# A nanobody against an archaeal cupredoxin-like domain

The target is an EfeO-type cupredoxin-like domain-containing protein from Euryarchaeota.

Target sequence, numbered from 1 along the chain: MTPDTAAAQAARSVTINIVAVDMAFDTDTITVPAGAEVTINLDNQDDSVPHNVSFYTDSSAARAIFIGDLITGPDKVTQTFTAPAEPGTYFFQCDVHPFMSGAFIVE

Starting nanobody, also numbered sequentially from 1 rather than by an antibody scheme: QVQLVESGGGLVQAGGSLRLSCAASGSIIGNNTNGWYRQAPGKQRELVAAILIDGTTWYADSVKGRFTLSRDNAKNTVYLQMNSLKPEDTAVYYCNVHPGSDYWGQGTQVTVSS

Co-folded model of the target and the binder:
Amino acid sequence: MTPDTAAAQAARSVTINIVAVDMAFDTDTITVPAGAEVTINLDNQDDSVPHNVSFYTDSSAARAIFIGDLITGPDKVTQTFTAPAEPGTYFFQCDVHPFMSGAFIVE
Amino acid sequence: QVQLVESGGGLVQAGGSLRLSCAASGSIIGNNTNGWYRQAPGKQRELVAAILIDGTTWYADSVKGRFTLSRDNAKNTVYLQMNSLKPEDTAVYYCNVHPGSDYWGQGTQVTVSS
Repeated sequence: MTPDTAAAQAARSVTINIVAVDMAFDTDTITVPAGAEVTINLDNQDDSVPHNVSFYTDSSAARAIFIGDLITGPDKVTQTFTAPAEPGTYFFQCDVHPFMSGAFIVE
Repeated sequence: QVQLVESGGGLVQAGGSLRLSCAASGSIIGNNTNGWYRQAPGKQRELVAAILIDGTTWYADSVKGRFTLSRDNAKNTVYLQMNSLKPEDTAVYYCNVHPGSDYWGQGTQVTVSS
């Protein structure tokens, strides 16, 4: 099976590795295919500090796509969710540190 | 637009209790993560307690068993009940209910004397 054939014939699966360290994520953008099964690997390197990664329809954080588990660092968690079927620019954040956020791009 | 009003701080003896309130406009308390943060002089602002949109709660180890976070979605208000207060709890306490758009009020001062 070639990469092009897999993309055309199967539900997309994507793995995103994200690090939380020094009260920041190591990226401000996460891009996935529409409708993909997204696996998020959060590596929280902040000792005694809780972080999560949650996904919302926009920066108001009023409508959740996926709420990630809070983990207290140093620790790691792997979680899976389905990306929106509609392409667009959505939002992700650490729920407890409001400046730790970025764009969740679905294409 | 969200407006937050913190209240309930004050001066209290060690071992005493205070109840902090955070009232929000726009009916967002139940639809967002709600948190209480504190900042002592010369220290970084730290998370004390949080309740996520799914109801999951988290407490810093320094306050577990002494502080209880609750919310009243009908009143669009979140509370922090602080019992068995210690001098090291002295700080300005802030709430946050709109993590994506950072709005922080003036906070409410809690001073615990020995």

The structures and binding effects described here are all computed from predicted models; none has been measured.

## CDR1, CDR2 and the CDR3 loop

The first mutant carries T33→D / G100→M, and it ranks far worse than the starting design. In the starting model, T33 in the binder's CDR1 packs against the target's loop residue D95, while G100 in CDR3 only grazes the target's S59 and Q93. The mutant gives no reliably placed complex, so its new contacts cannot be read. A likely contributor is charge: D33 would put a second negative group beside D95. The share owed to methionine at 100 remains unknown. Neither substitution is kept.

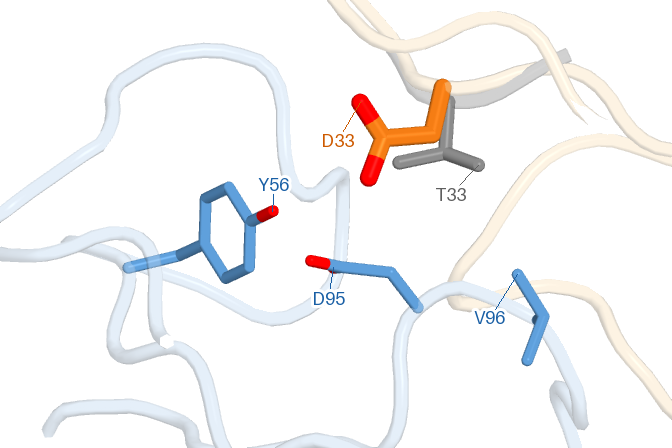
T33→D, with the old side chain in gray, the new one in orange and the target's Y56, D95 and V96 in blue, drawn on the earlier design's placement. Each close-up shows one of several predicted models, with close polar atoms joined by dashes; the text counts only contacts that most of the models share.

The next mutant combines L52→V in CDR2 with G100→S in CDR3. The modelled interaction gets weaker, and the starting design remains the running best. L52 packs on the target's loop residue L70, and V52 still does. At position 100, the slight contact moves from S59 and Q93 to S60. Valine is smaller than leucine, so it probably buries less greasy surface against L70, but the pairing does not show which substitution costs more.

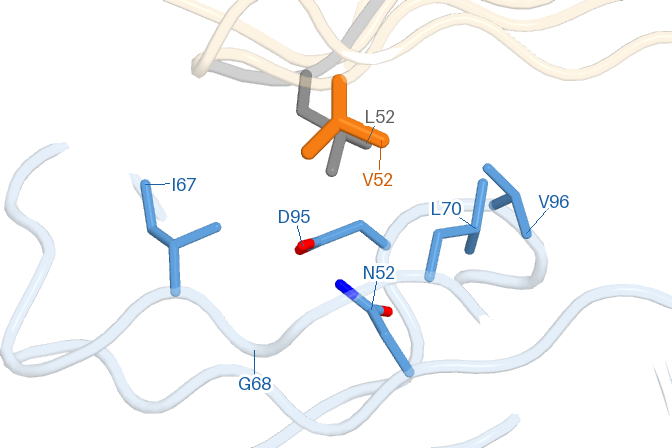
L52→V beside the target's N52, I67, G68, L70, D95 and V96.

N96→G / S101→Y changes two other CDR3 positions and is predicted to be roughly neutral. N96 has only a light touch on the target's P98, which glycine gives up. S101 has no lasting contact with the target, and neither does the much larger Y101. Little is gained or lost at the interface, which fits the flat result. The running best is unchanged.

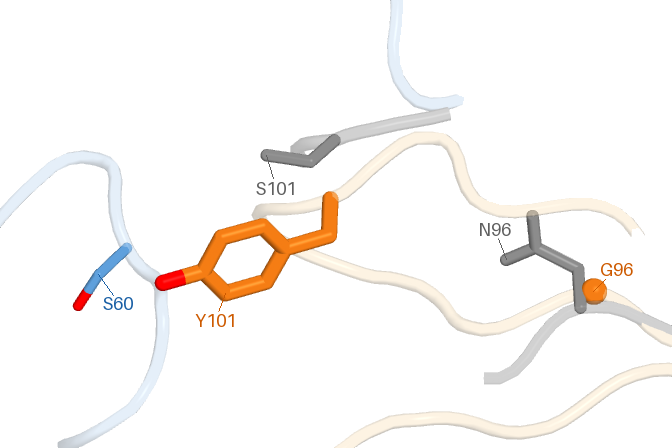
S101→Y and N96→G near the target's S60, with the old binder laid onto the new model.

## Small and large side chains in CDR2 and CDR3

With A50→G / G100→S, the modelled interface deteriorates badly. A50 sits in CDR2 and just reaches the target's V96; G100 has its usual faint contact with S59 and Q93. No dependable arrangement emerges for the mutant. The contacts being replaced are too slight to explain so large a drop, and the two substitutions are not separated. Both are dropped.

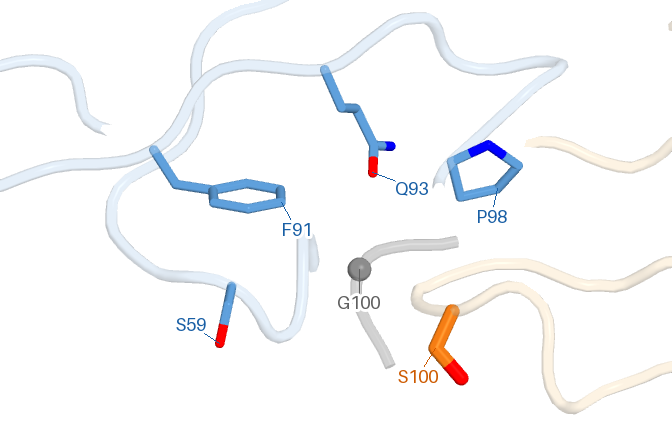
G100→S near the target's S59, F91, Q93 and P98.

L52→W / P99→S ranks far worse as well. In the running best, L52 packs on the target's L70 and the CDR3 residue P99 packs on Q93. The model finds no settled position for the pair of replacements. Tryptophan is much bulkier than leucine and may not fit the space beside L70, though the loss of proline at 99 could also contribute. The starting residues stay at both positions.

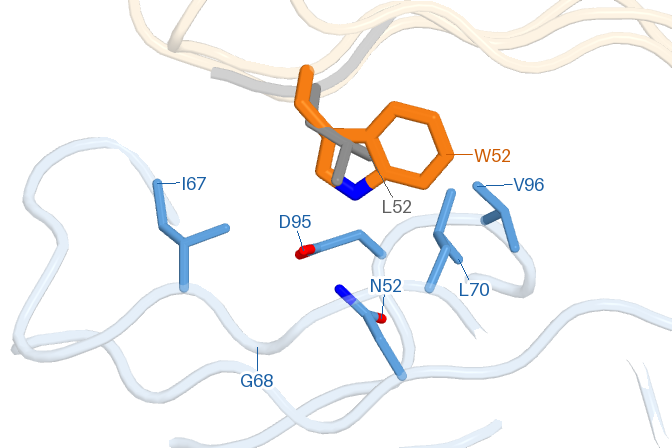
L52→W beside the target's N52, I67, G68, L70, D95 and V96, drawn on the earlier design's placement.

G100→T / S101→T leaves the predicted ranking about where it was. T100 gives up the faint contacts with S59 and Q93 for an equally faint one with P98 of the target. T101 brushes P98 and F99, where S101 had no steady partner. These are small side chains making marginal contacts, a reasonable match for a neutral outcome. The running best does not change.

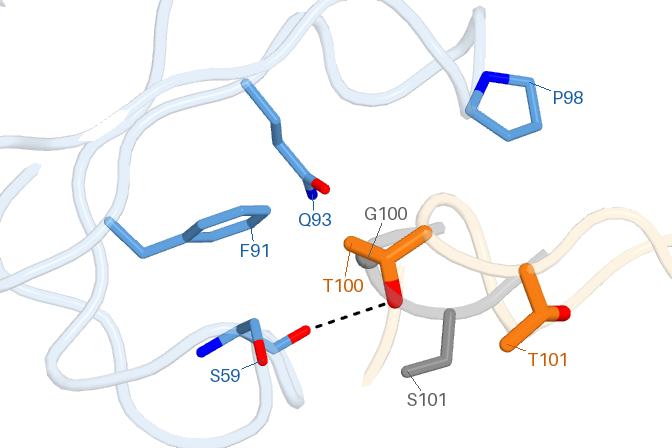
G100→T and S101→T near the target's S59, F91, Q93 and P98.

W58→M / G100→S / D102→Y is predicted to be strongly deleterious. W58, in CDR2, packs on the target's P50 and L70 and also hydrogen-bonds to T72. The CDR3 residue D102 packs on P98, while G100 contributes little. The mutant has no trustworthy placement. Methionine lacks tryptophan's aromatic surface and is poorly suited to replacing its hydrogen bond, so losing W58 is a plausible cause. Still, the three substitutions arrive together, and none can be blamed alone. All are set aside.

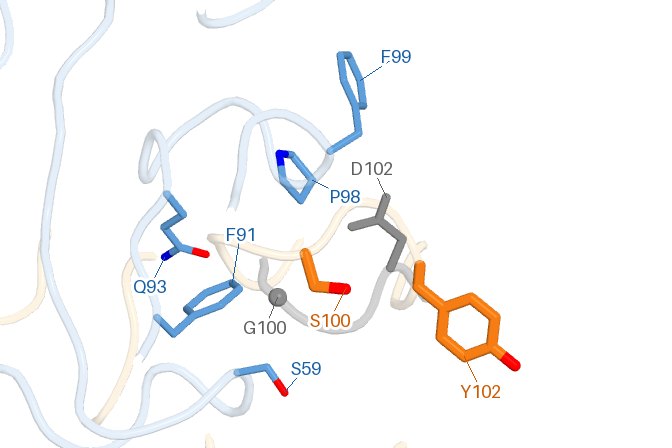
D102→Y and G100→S near the target's S59, F91, Q93, P98 and F99, drawn on the earlier design's placement.

## Position 54 and the CDR3 stretch from 98 to 102

D54→N in CDR2 joins P99→Q in CDR3, and this mutant ranks better. Both substitutions are carried forward into a new running best. N54 keeps the packing that D54 had on the target's strand residue I67, but without a negative charge beside that hydrophobic side chain, which may help. Q99 leaves Q93 and packs on A62 instead. Nearby, the backbone of G100 gains a hydrogen bond with the backbone of the target's S60. The improvement belongs to the pair, since neither substitution is tested alone.

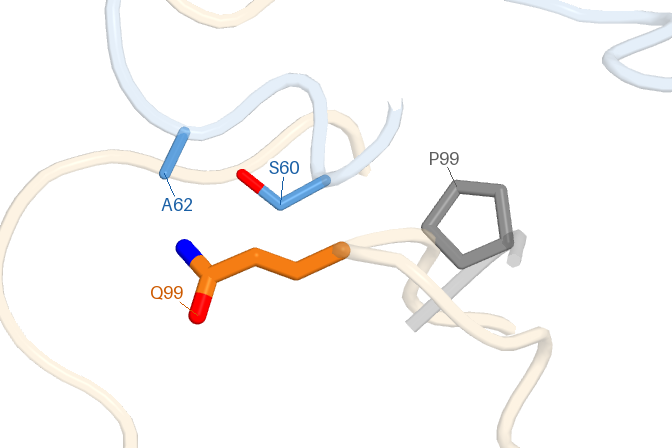
P99→Q near the target's S60 and A62, with the old binder laid onto the new model.

L52→Y / N54→D / D102→E is tried on this new background and ranks far worse. Here L52 packs on the target's I67, L70 and D95, N54 packs on I67, and D102 only skims P98. The mutant returns no stable picture of the complex. Tyrosine is larger and more polar than leucine, which may suit the hydrophobic I67 and L70 poorly. Restoring the charge at 54 may also hurt, and the role of E102 cannot be isolated. The running best keeps L52, N54 and D102.

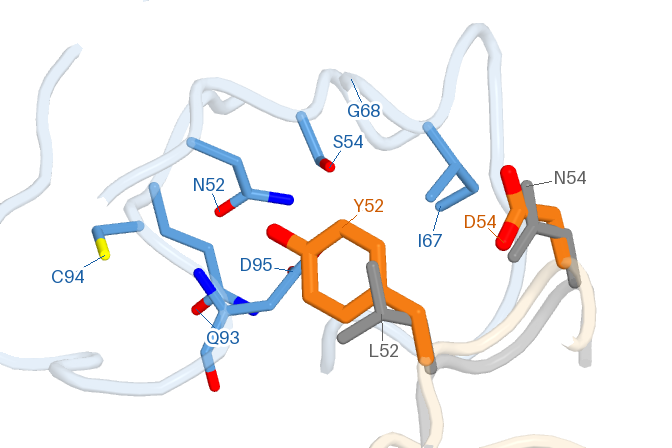
L52→Y and N54→D beside the target's N52, S54, I67, G68, Q93, C94 and D95, drawn on the earlier design's placement.

H98→I / D102→E, both in CDR3, improves the modelled interface, and the two substitutions become part of the running best. H98 packs on the target's P98; I98 packs on both V96 and P98. E102 also packs on P98, where D102 made only slight contact. An isoleucine is a natural partner for valine and proline, so the broader hydrophobic contact is a likely reason for the gain. E102 appeared in the preceding mutant too, in different company, so its own effect is still unresolved.

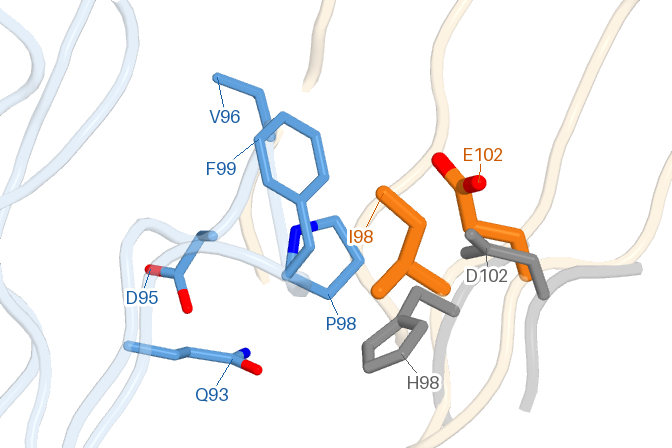
H98→I and D102→E beside the target's Q93, D95, V96, P98 and F99.

## CDR2 and the target's 61–70 region

N32→G / I53→R / T56→K ranks better, and all three substitutions are carried forward. Position 32, in CDR1, has no steady target contact before or after. In CDR2, I53 packs on I67, whereas the side chain of R53 hydrogen-bonds to the backbone of the target's A61 and A62. T56 has no lasting partner, but K56 forms a salt bridge with D69. That pairing of opposite charges is a sensible explanation for part of the gain. In addition, L52 again packs on D95, and the side chain of Q99 hydrogen-bonds to the backbone of S60.

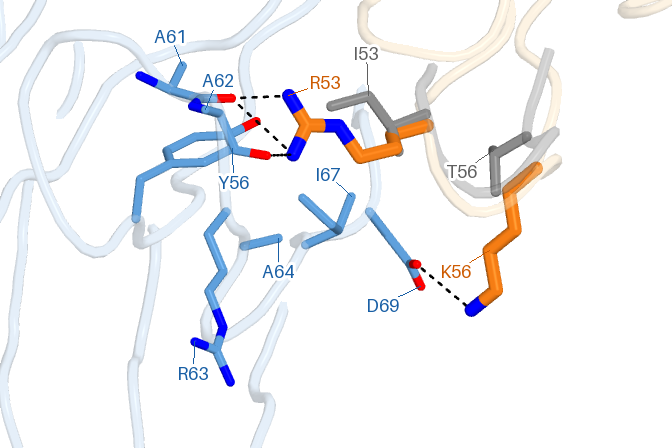
I53→R and T56→K beside the target's Y56, A61, A62, R63, A64, I67 and D69.

L52→I / G100→S is predicted to be deleterious. I52 retains packing on the target's I67 and L70 but loses D95. S100 packs on S60 and its side chain hydrogen-bonds to the backbone of S59 and S60, more than G100 managed. R53 also reaches Y56, and K56 adds packing on D69. Q99 exchanges its side-chain hydrogen bond to S60 for one from its own backbone to Q93. With so many contacts gained, the contact pattern does not clearly explain the lower ranking. The running best stands.

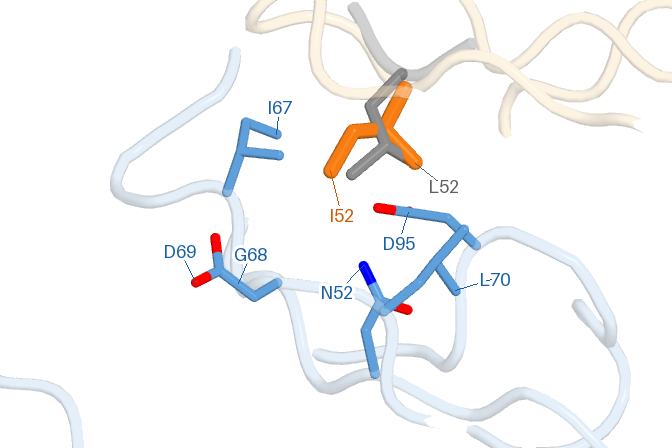
L52→I beside the target's N52, I67, G68, D69, L70 and D95.

In L52→W / R53→L / Q99→M, the modelled interaction gets far weaker. W52 keeps the packing on I67, L70 and D95 and even adds a hydrogen bond to D95. However, L53 and M99 have only loose contacts where R53 and Q99 had hydrogen bonds to the target's backbone. Elsewhere, T33 loses D95 and W58 loses its hydrogen bond to T72, while the framework residue L47 gains packing on P50. Replacing two polar side chains with hydrophobic ones probably contributes to the decline. None of the three is retained.

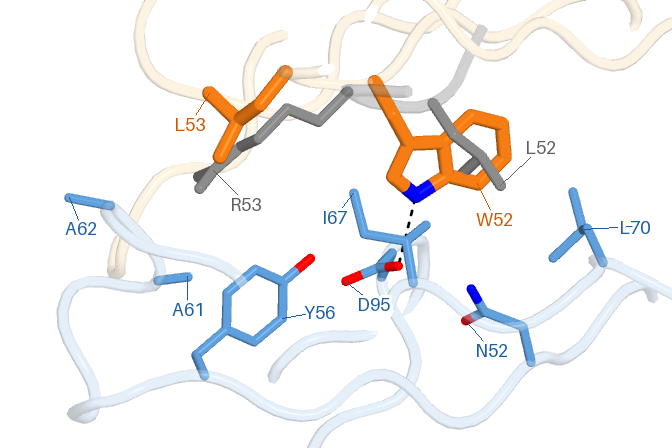
L52→W and R53→L beside the target's N52, Y56, A61, A62, I67, L70 and D95.

## CDR1, CDR2 and CDR3 on the improved background

T33→Y / Q99→V ranks far worse. Y33 packs on V96 as well as D95, so the new residue does find partners. V99, though, merely touches S60, losing the side-chain hydrogen bond of Q99. Other contacts vanish too: L47 with V96, L52 with D95, and E102 with P98. The large Y33 may disturb these neighbors, but the double change leaves that open. The running best keeps T33 and Q99.

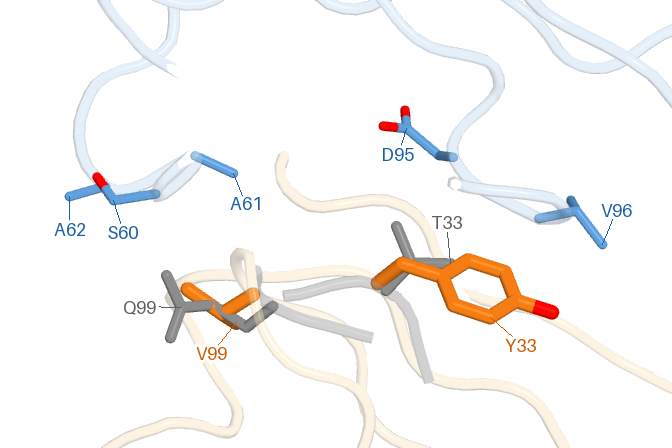
T33→Y and Q99→V beside the target's S60, A61, A62, D95 and V96.

L52→M / K56→R is predicted to be deleterious, though less severely. M52 packs on I67, D69 and L70 but no longer on D95. R56 preserves the salt bridge with D69 and adds packing on it. The positive charge at 56 is therefore maintained, and the contacts only partly account for the decline. Both substitutions are discarded.

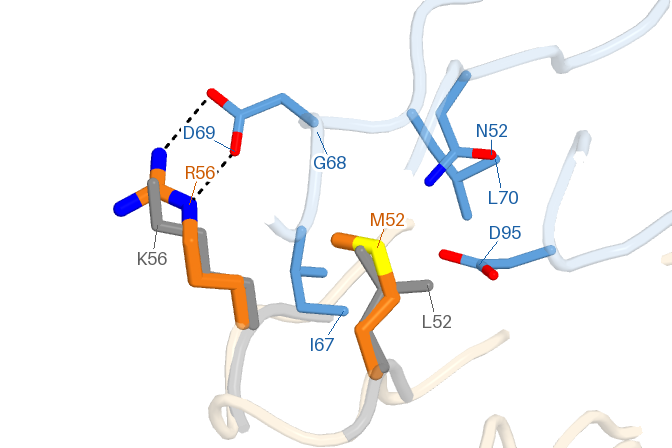
L52→M and K56→R beside the target's N52, I67, G68, D69, L70 and D95.

T33→I / I98→P / Q99→G makes the modelled interface much worse. I33 still packs on D95. P98 of the binder keeps V96 but loses the target's own P98, and E102 loses that same partner. G99 has no side chain with which to make the hydrogen bond that Q99 makes to S60, so this loss is a plausible part of the drop. The running best is unchanged.

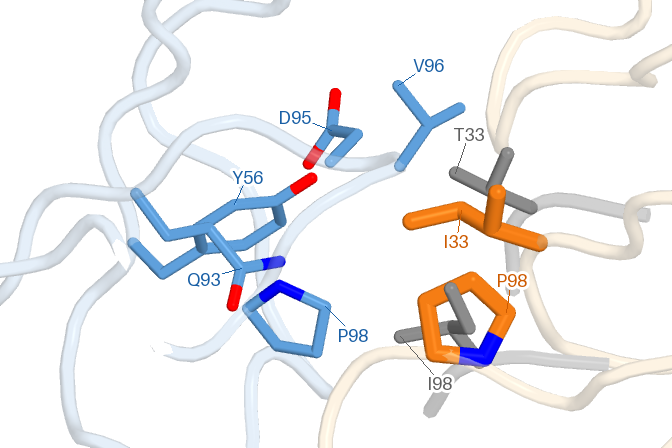
I98→P and T33→I beside the target's Y56, Q93, D95, V96 and P98.

T33→S / I98→V ranks worse. S33 continues to pack on D95, while V98 packs on the target's P98 but not V96. L52 also loses D95, although R53 gains packing on Y56. Valine is slightly smaller than isoleucine, which could explain the lost contact with V96. Neither substitution is adopted.

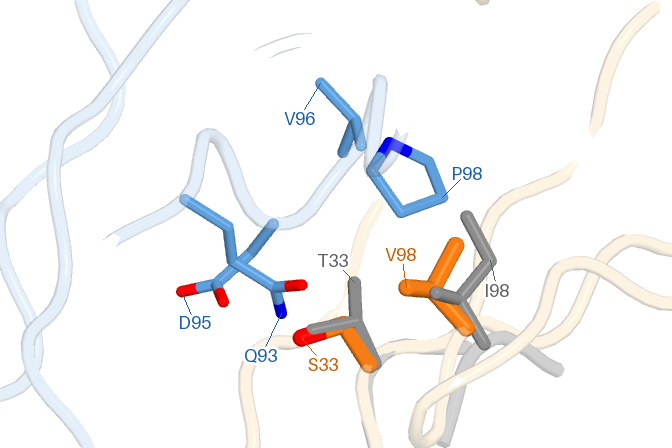
I98→V and T33→S beside the target's Q93, D95, V96 and P98.

## The overall best design

The overall best is the running best that carries N32→G, I53→R, D54→N, T56→K, H98→I, P99→Q and D102→E. It ranks far better than the starting design, and its interface is predicted with confidence.

Overall best nanobody: QVQLVESGGGLVQAGGSLRLSCAASGSIIGNGTNGWYRQAPGKQRELVAAILRNGKTWYADSVKGRFTLSRDNAKNTVYLQMNSLKPEDTAVYYCNVIQGSEYWGQGTQVTVSS

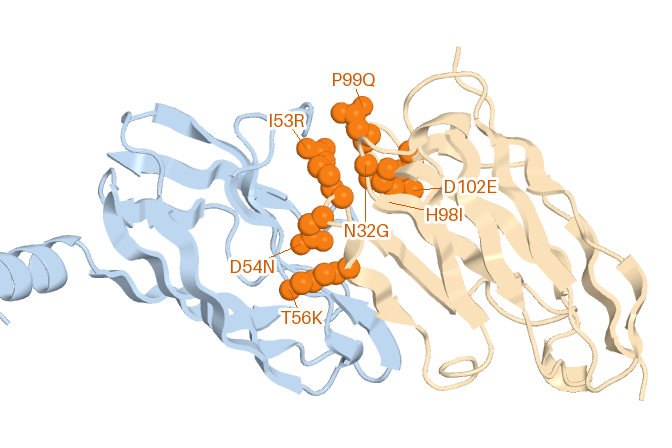
The whole complex, with the target in pale blue, the binder in pale orange and the side chains that differ from the start as orange spheres.

## What this target wants from a binder

The predictions favor a mixed interface. At its hydrophobic center, L52 meets I67, L70 and D95, and W58 meets P50, L70 and T72. Every replacement tried at 52, whether smaller, similar or larger, falls in a mutant that ranks lower, so leucine is the safest choice, though it was never tested alone. W58 also deserves keeping, on thinner evidence.

Around that center, polar and charged side chains suit the loops. A positive charge at 56 can pair with D69, R53 can reach the backbone of A61 and A62, and Q99 can reach that of S60. Asparagine at 54 looks preferable to aspartate, although its partners changed too.

Toward V96 and P98, I98 offers hydrophobic contact, with E102 alongside. At 33, a small, uncharged threonine facing D95 is favored; aspartate, tyrosine, isoleucine and serine all occur in lower-ranking mutants.

Best avoided are added negative charge near D95, bulky residues at 52, and the loss of side-chain hydrogen bonds at 53 and 99. Position 100 is less clear: serine appears only in lower-ranking combinations, yet threonine is tolerated beside T101. Because nearly every substitution came with another, these are preferences to test one at a time, not settled rules.